The target was the sporulation protein SsgA: MEATIEEEIDLRLVLSPDNGITVPARLRYRTDDPYAVHVSFHIHSDTPVHWTFARELLIEGVFRPCGQGDVRVWPTRHAAQPVVCLALSSPDGDALLETPTVTVSSWLERTLRAVPPGGEAGLLGIEEGLEALLSPES

The starting design was a 90-residue minibinder: NNPDVVSEEAWESYLEVIDSIFILVLKEALEKGMTKKEISELIDKEFKKDLKELKKRFSKNDIRLLKKDFEILKKFMTFWIYEKVKKAQQ

In silico complex, binder last:
């Protein structure tokens, strides 16, 4: 069973503390890649920038600073609105992005209702293998 | 100046509170196999303790806005922590 849960959203690309632009973006979660989330957006061309990282990183980033290296997520605010901030780093450049907390948490909840934590392993066959190892042989 | 905007210091203090609550509640919930109701109640209990200290430092407007945000985060945090408890019990 394969499903894709996606939402097209507007991200705020932060250019400086006082300056940002809105970029259209797509959040995507696939049940055949159940530990990951996918973010894509366009900056300057018809070729989108794609990022893949752990779903749990984005989830916990709603509440607290999370991540290290190429992907960091943390809660903050922009004006009157709570937002989740994403810092993405690559050899091709860095991006600092903001999205409203309610938007990202609502989408994450949809992904968790489709594939709860622990259900990811079942989709990959890991849970069945672990169950066989933990069960007495009969 | 904007009555719909929490002060920067209040917001930063609140984020520290949320981080501490998440860590504490997740640890206890996993150790005890807590129910969703127990998780939600513990999150509330810990926030009420921290709110007493926040009220000493920050305006009524800041506190009002933080409580409003907390209700949103509590719902999602409870959901996430309980899902992790269910995973640990499998």
């Amino acid at each position: 069973m394969e499903a894709t849960i996606e939402e097209e959203i507007d991200l705020r690309l932060v250019l400086s503390p006082d300056n940002g632009i809105t970029v259209p973006a797509r959040l995507r979660y696939r049940t055949d890649d159940p530990y990951a989330v996918h973010v894509s957006f366009h900056i300057h061309s018809d070729t989108p920038v794609h990022w893949t990282f752990a779903r749990e990183l984005l989830i916990e980033g709603v509440f607290r600073p999370c991540g290290q290296g190429d992907v960091r997520v943390w809660p903050t605010r922009h004006a009157a609105q709570p937002v989740v901030c994403l810092a993405l780093s690559s050899p091709d450049g860095d991006a600092l992005l903001e999205t409203p907390t309610v938007t990202v948490s609502s989408w994450l909840e949809r992904t968790l209702r489709a594939v709860p934590p622990g259900g990811e392993a079942g989709l990959l066959g890991i849970e069945e293998g672990l169950e066989a190892l933990l069960s007495p042989e009969s | 100046n904007n009555p719909d905007v929490v002060s920067e210091e209040a917001w930063e203090s609140y984020l520290e509170v949320i981080d501490s609550i998440f860590i504490l509640v997740l640890k206890e919930a996993l150790e005890k196999g807590m129910t969703k109701k127990e998780i939600s109640e513990l999150i509330d209990k810990e926030f009420k303790k921290d709110l007493k200290e926040l009220k000493k430092r920050f305006s009524k407007n800041d506190i009002r806005l933080l409580k409003k945000d907390f209700e949103i985060l509590k719902k999602f945090m409870t959901f996430w922590i309980y899902e992790k408890v269910k995973k640990a019990q499998q």

The site combined two helical stretches of SsgA, E56 to F63 and T101 to R113, whose hydrophobic residues lay among charged ones. It was flanked by strand residues P75 to R77 and by loops carrying R64 and P117. The binder met this surface with helices 1 and 3 and its N-terminal loop. Every structure and every verdict on binding here came from prediction, not measurement.

## Design 1: F22Y

Predicted affinity rose sharply with F22Y in binder helix 1. The phenylalanine had rested against target E60, F63 and R64; tyrosine kept that packing and added a hydrogen bond to E60. Binder W80 lost its own bond to E60, while binder I23 reached target R64. A ring tipped with a hydroxyl probably suited this partly charged surface. This design became the running best.

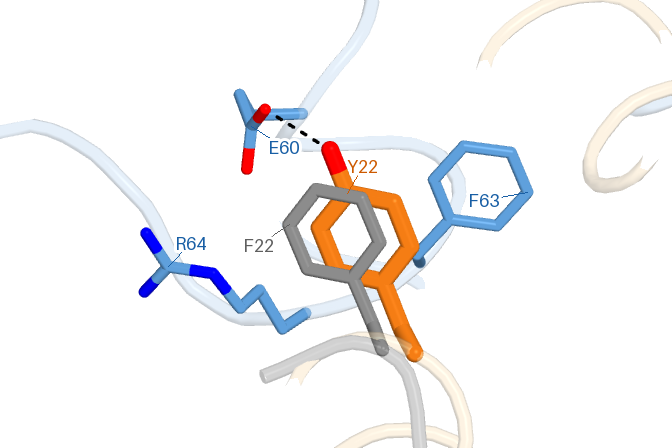
The F22Y swap, with the old side chain in gray, the new one in orange, and target E60, F63 and R64 in blue. In every panel, a dashed line is a polar contact in that particular model; the text goes by what most predictions agree on, which may be fewer bonds.

## Design 2: F76D

With F76D in helix 3, predicted binding was far weaker than for the running best. The ring had nestled among target I59, V62, F63, S105, L108 and E109, whereas aspartate reached only F63. Placing a charge in this largely hydrophobic pocket probably compounded the lost packing.

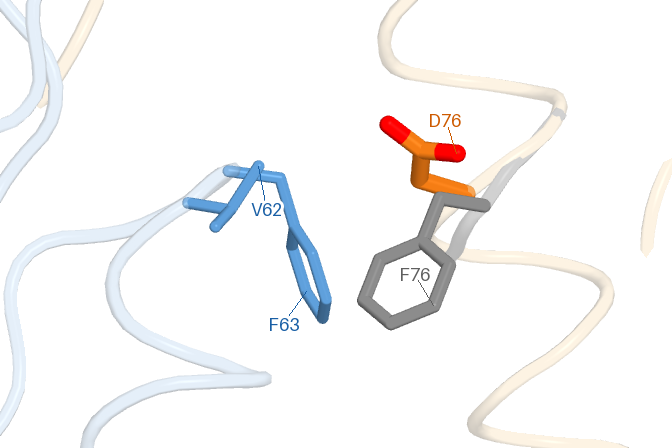
F76D beside target V62 and F63, with the old binder laid onto the new pose.

## Design 3: E83D

The helix 3 swap E83D was predicted to be strongly deleterious. Both acids touched target P117, but the shorter one brought its charge close to target E56, suggesting repulsion. Binder Y22 also lost its hydrogen bond and packing with target E60, so even this conservative swap had effects beyond its own position.

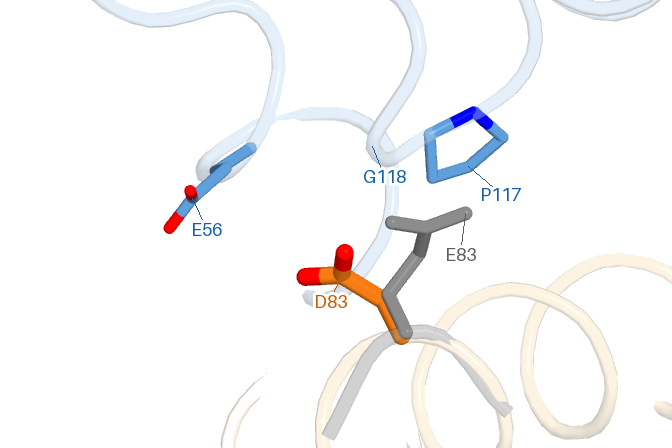
E83D with target E56, P117 and G118, the old binder superimposed on the new pose.

## Design 4: L73H

Predicted affinity fell steeply with L73H in helix 3. Leucine had leaned on target F63; histidine kept that contact, touched V62 and hydrogen-bonded to its backbone. However, helix 1 lost contacts, including the bond from Y22 to target E60. The new bond apparently could not repay those losses and the cost of setting a polar ring against hydrophobic residues.

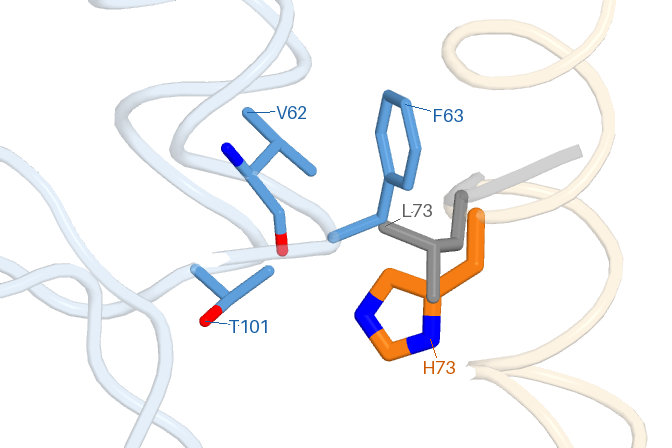
L73H near target V62, F63 and T101, with the old binder laid onto the new pose.

## Design 5: F76V

F76V was predicted to diminish binding greatly. Phenylalanine had bridged both helical stretches of the site, and with valine the binder could not be placed reliably. A short, branched side chain probably left the pocket unfilled, although no dependable contacts were available to confirm this.

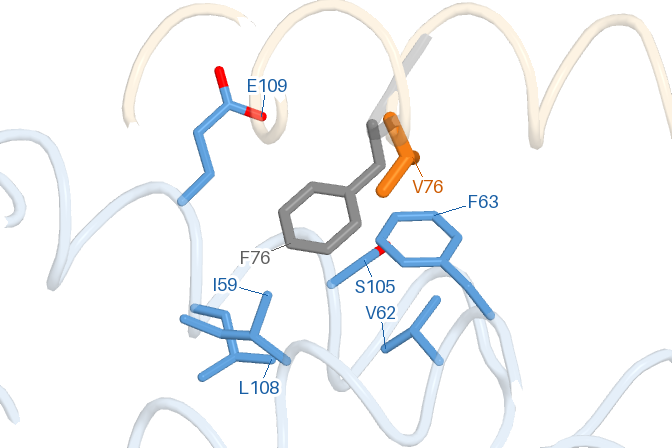
F76V laid onto the earlier pose, among target I59, V62, F63, S105, L108 and E109.

## Design 6: I23F

Predicted affinity was much lower after I23F in helix 1. Either side chain lay against target R64, and binder W80 and K84 even gained interactions with target E60. The contacts did not explain the decline.

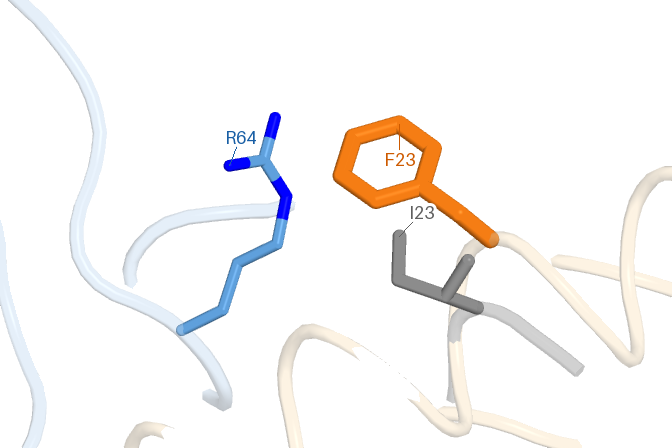
I23F beside target R64.

## Design 7: F79Y

F79Y, in helix 3, gave weaker predicted binding. Phenylalanine had covered target E109, L112 and R113, while tyrosine retained E109 and L112. Its hydroxyl found no hydrogen-bond partner on the target, so it may have added polarity where a nonpolar side chain fitted better.

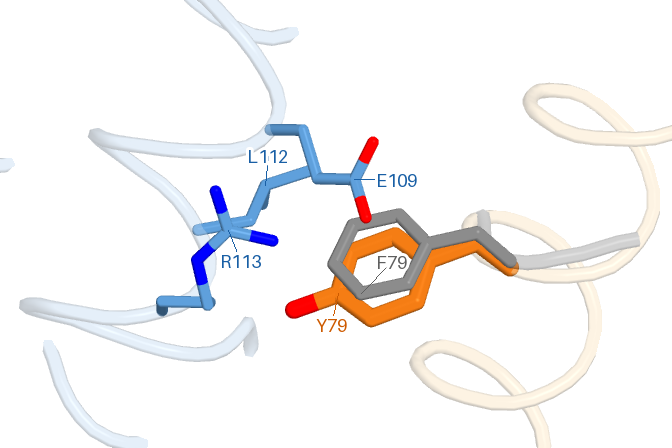
F79Y against target E109, L112 and R113.

## Design 8: F79D

A large fall in predicted affinity followed F79D. The ring's packing against target E109, L112 and R113 vanished, and the new carboxylate sat near that of E109. Lost hydrophobic cover and charge repulsion plausibly acted together.

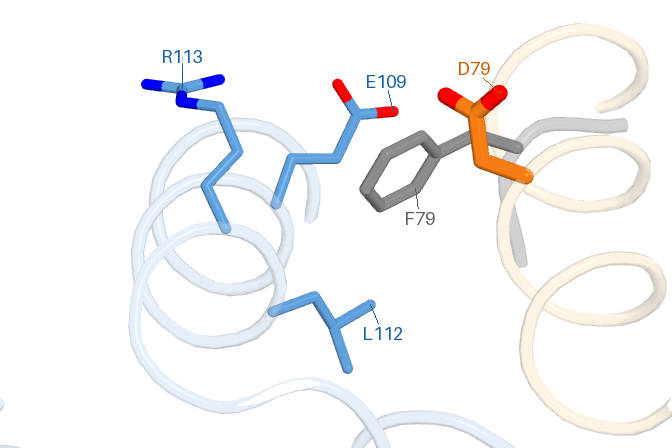
F79D with target E109, L112 and R113.

## Design 9: F76L

The F76L swap was predicted to be deleterious, though less so than aspartate or valine. Leucine still met target V62, F63, S105, L108 and E109 but missed I59, and binder L73 parted from target F63. It seemed to supply suitable chemistry without the reach of the ring.

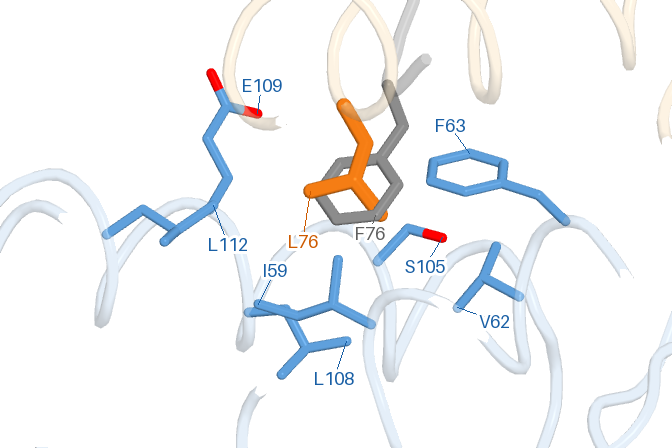
F76L among target I59, V62, F63, S105, L108, E109 and L112.

## Design 10: E83L

Predicted affinity was essentially unchanged by E83L. Leucine preserved the contact with target P117 and added one with L112. The negative charge therefore appeared dispensable, but the extra packing brought no evident gain, and the running best kept glutamate.

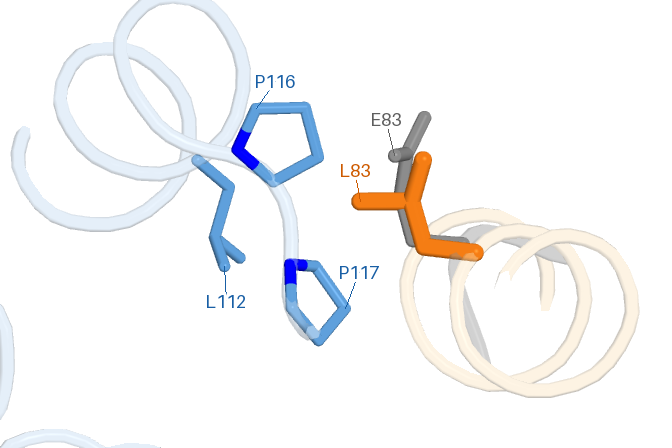
E83L beside target L112, P116 and P117.

## Design 11: D4V

D4V, in the binder's N-terminal loop, was predicted to boost binding. Aspartate and valine each only grazed target A80, so the contacts offered no explanation; removing a charge near a nonpolar residue was one possibility. The swap was carried forward, making F22Y+D4V the running best.

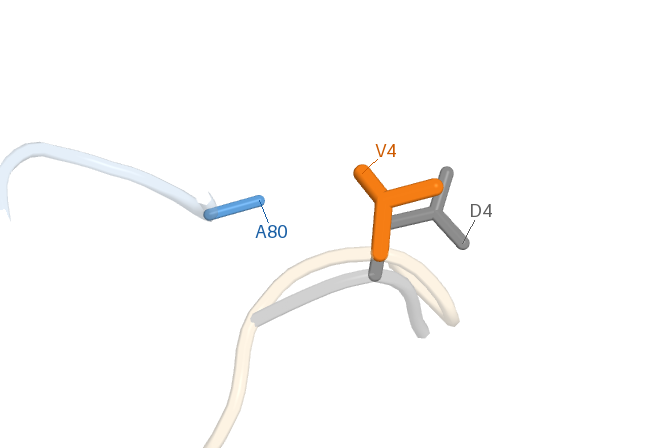
D4V near target A80.

## Design 12: K84G

Against the new running best, K84G made predicted binding far weaker. The lysine, in helix 3, had formed a salt bridge with target E56, and the glycine variant yielded no trustworthy model of the complex. Glycine both removes the charge and tends to destabilize helices; either effect could have contributed.

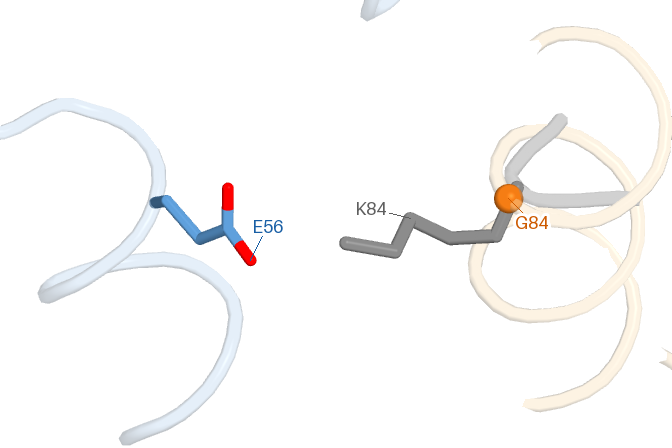
K84G laid onto the earlier pose, beside target E56.

## Design 13: W11D

The helix 1 swap W11D was predicted to be neutral. Tryptophan had spread over target T76, R77 and P82, whereas aspartate touched only R77 and formed a salt bridge with it. Binder D69 also paired with that arginine, while binder V6 lost its backbone bond to it. Charge pairing may have offset the lost packing. The swap was not retained.

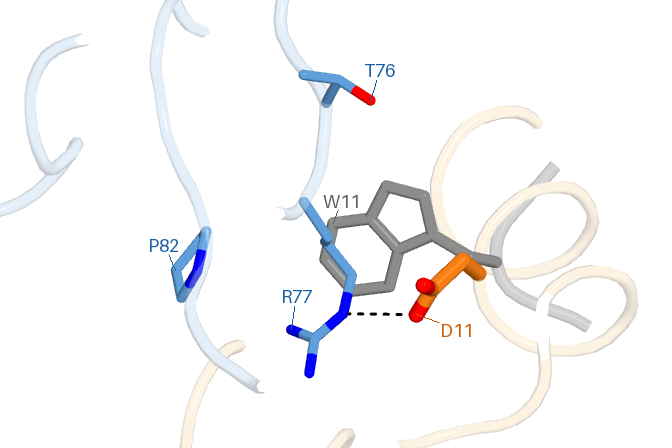
W11D with target T76, R77 and P82.

## Design 14: V6R

Predicted binding held about steady with V6R in the N-terminal loop. The backbone hydrogen bond to target R77 disappeared, and the new arginine merely brushed target A80. As with W11D, that bond seemed expendable. Valine stayed in the running best.

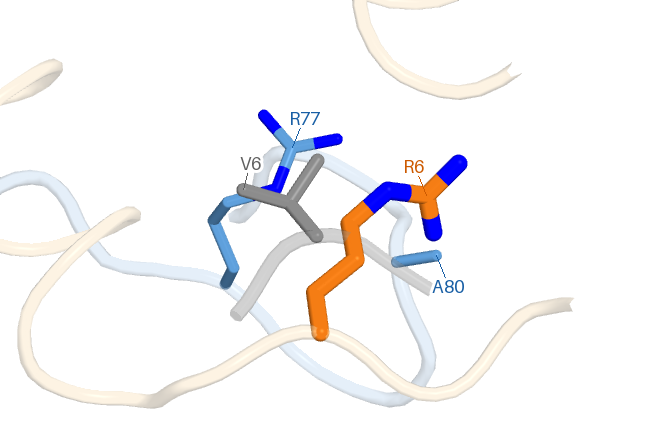
V6R near target R77 and A80.

## Design 15: D69W

Predicted affinity dropped markedly with D69W in helix 3. Aspartate had made only glancing contact with target P82, yet the tryptophan variant had no convincing bound arrangement. The bulky indole may have lacked room, since light contact need not mean free space.

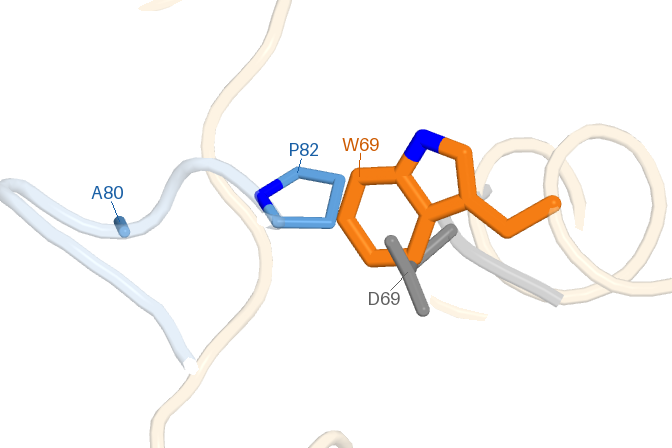
D69W beside target A80 and P82.

## Design 16: F79M

F79M left predicted affinity about the same and was not carried forward. Methionine held target E109 and L112 but let go of R113, and binder E8 gained a salt bridge with target R77. Tyrosine had made the same local contacts and fared worse, suggesting that nonpolar character mattered more than reaching R113.

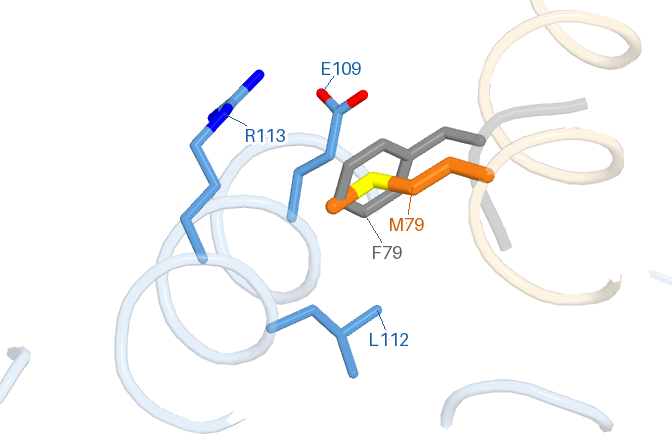
F79M against target E109, L112 and R113.

## Design 17: F79H

Predicted binding became much weaker with F79H. In place of the phenylalanine's packing, histidine only skimmed target L112 and P117. The binder shifted, separating its D19 from target R64 and its Y22 from target E60. A smaller, more polar ring was apparently a poor substitute for a hydrophobic side chain.

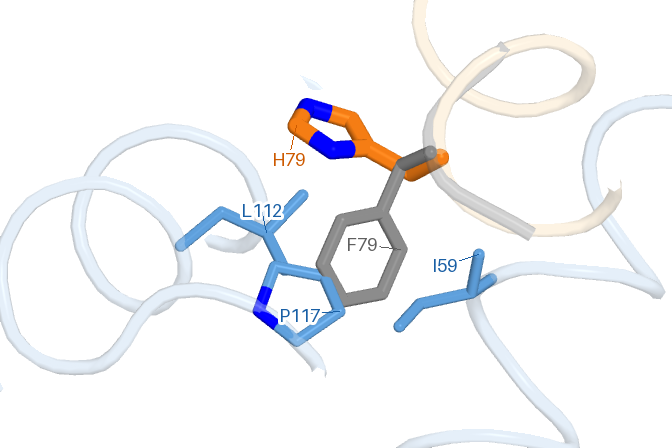
F79H with target I59, L112 and P117, the old binder superimposed on the new pose.

## Design 18: F76Y

F76Y was predicted to be severely deleterious. Phenylalanine had fitted between the target's helical stretches, but the tyrosine variant could not be positioned with confidence. The pocket probably had neither space nor a partner for a hydroxyl, the same addition that had helped at binder position 22.

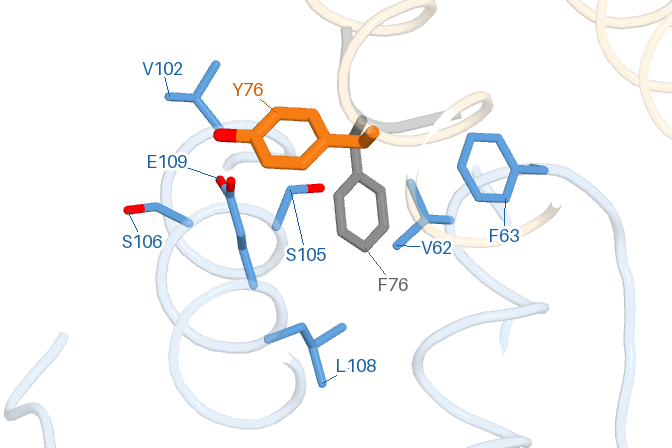
F76Y among target V62, F63, V102, S105, S106, L108 and E109.

## Design 19: E83F

Predicted affinity was lower with E83F. The ring extended the contact from target P117 to L112 and P116. Elsewhere, the N-terminal loop's contacts rearranged, and packing was lost between binder W11 and target P82 and between binder D19 and target R64. Since leucine had been tolerated, the larger ring may have disturbed how the binder sat.

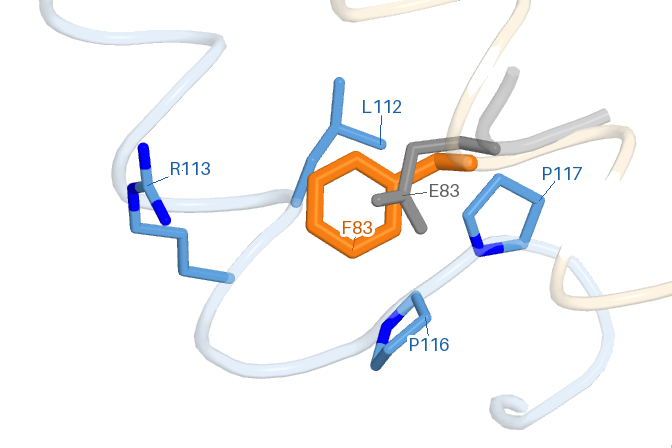
E83F beside target L112, R113, P116 and P117.

## The design and its site

The best design overall carried F22Y+D4V, with far higher predicted affinity than the start and a confidently modelled interface: NNPVVVSEEAWESYLEVIDSIYILVLKEALEKGMTKKEISELIDKEFKKDLKELKKRFSKNDIRLLKKDFEILKKFMTFWIYEKVKKAQQ

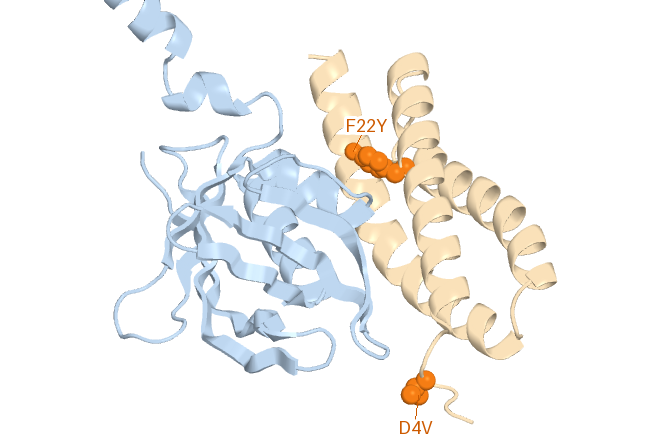
The whole final complex, with the target in pale blue, the binder in pale orange, and the side chains changed by F22Y+D4V as orange spheres.

The predictions favored a hydrophobic face on binder helix 3, laid across the target's helical stretches. Position 76 needed phenylalanine among the residues tried, with smaller, charged and hydroxyl-bearing replacements all faring worse. Position 79 called for a nonpolar side chain, phenylalanine or methionine, against target L112, and position 73 preferred leucine to histidine. Binder I18, I72, M77 and W80 added packing around these residues but were never varied.

Around that core, the predictions favored polar groups with partners: binder Y22 hydrogen-bonded to target E60, and binder K84 paired with target E56. Position 83 accepted glutamate or leucine beside target P117. Toward the target's strands, the binder tolerated the swaps tried at positions 6 and 11, and valine was preferred to aspartate at position 4 for reasons the contacts left open.

The predictions disfavored aspartate close to target E56 or E109, polar groups in the hydrophobic core, glycine at binder position 84, and bulky aromatic replacements at binder positions 23, 69 and 83. Additional contacts alone were no guarantee of higher predicted affinity.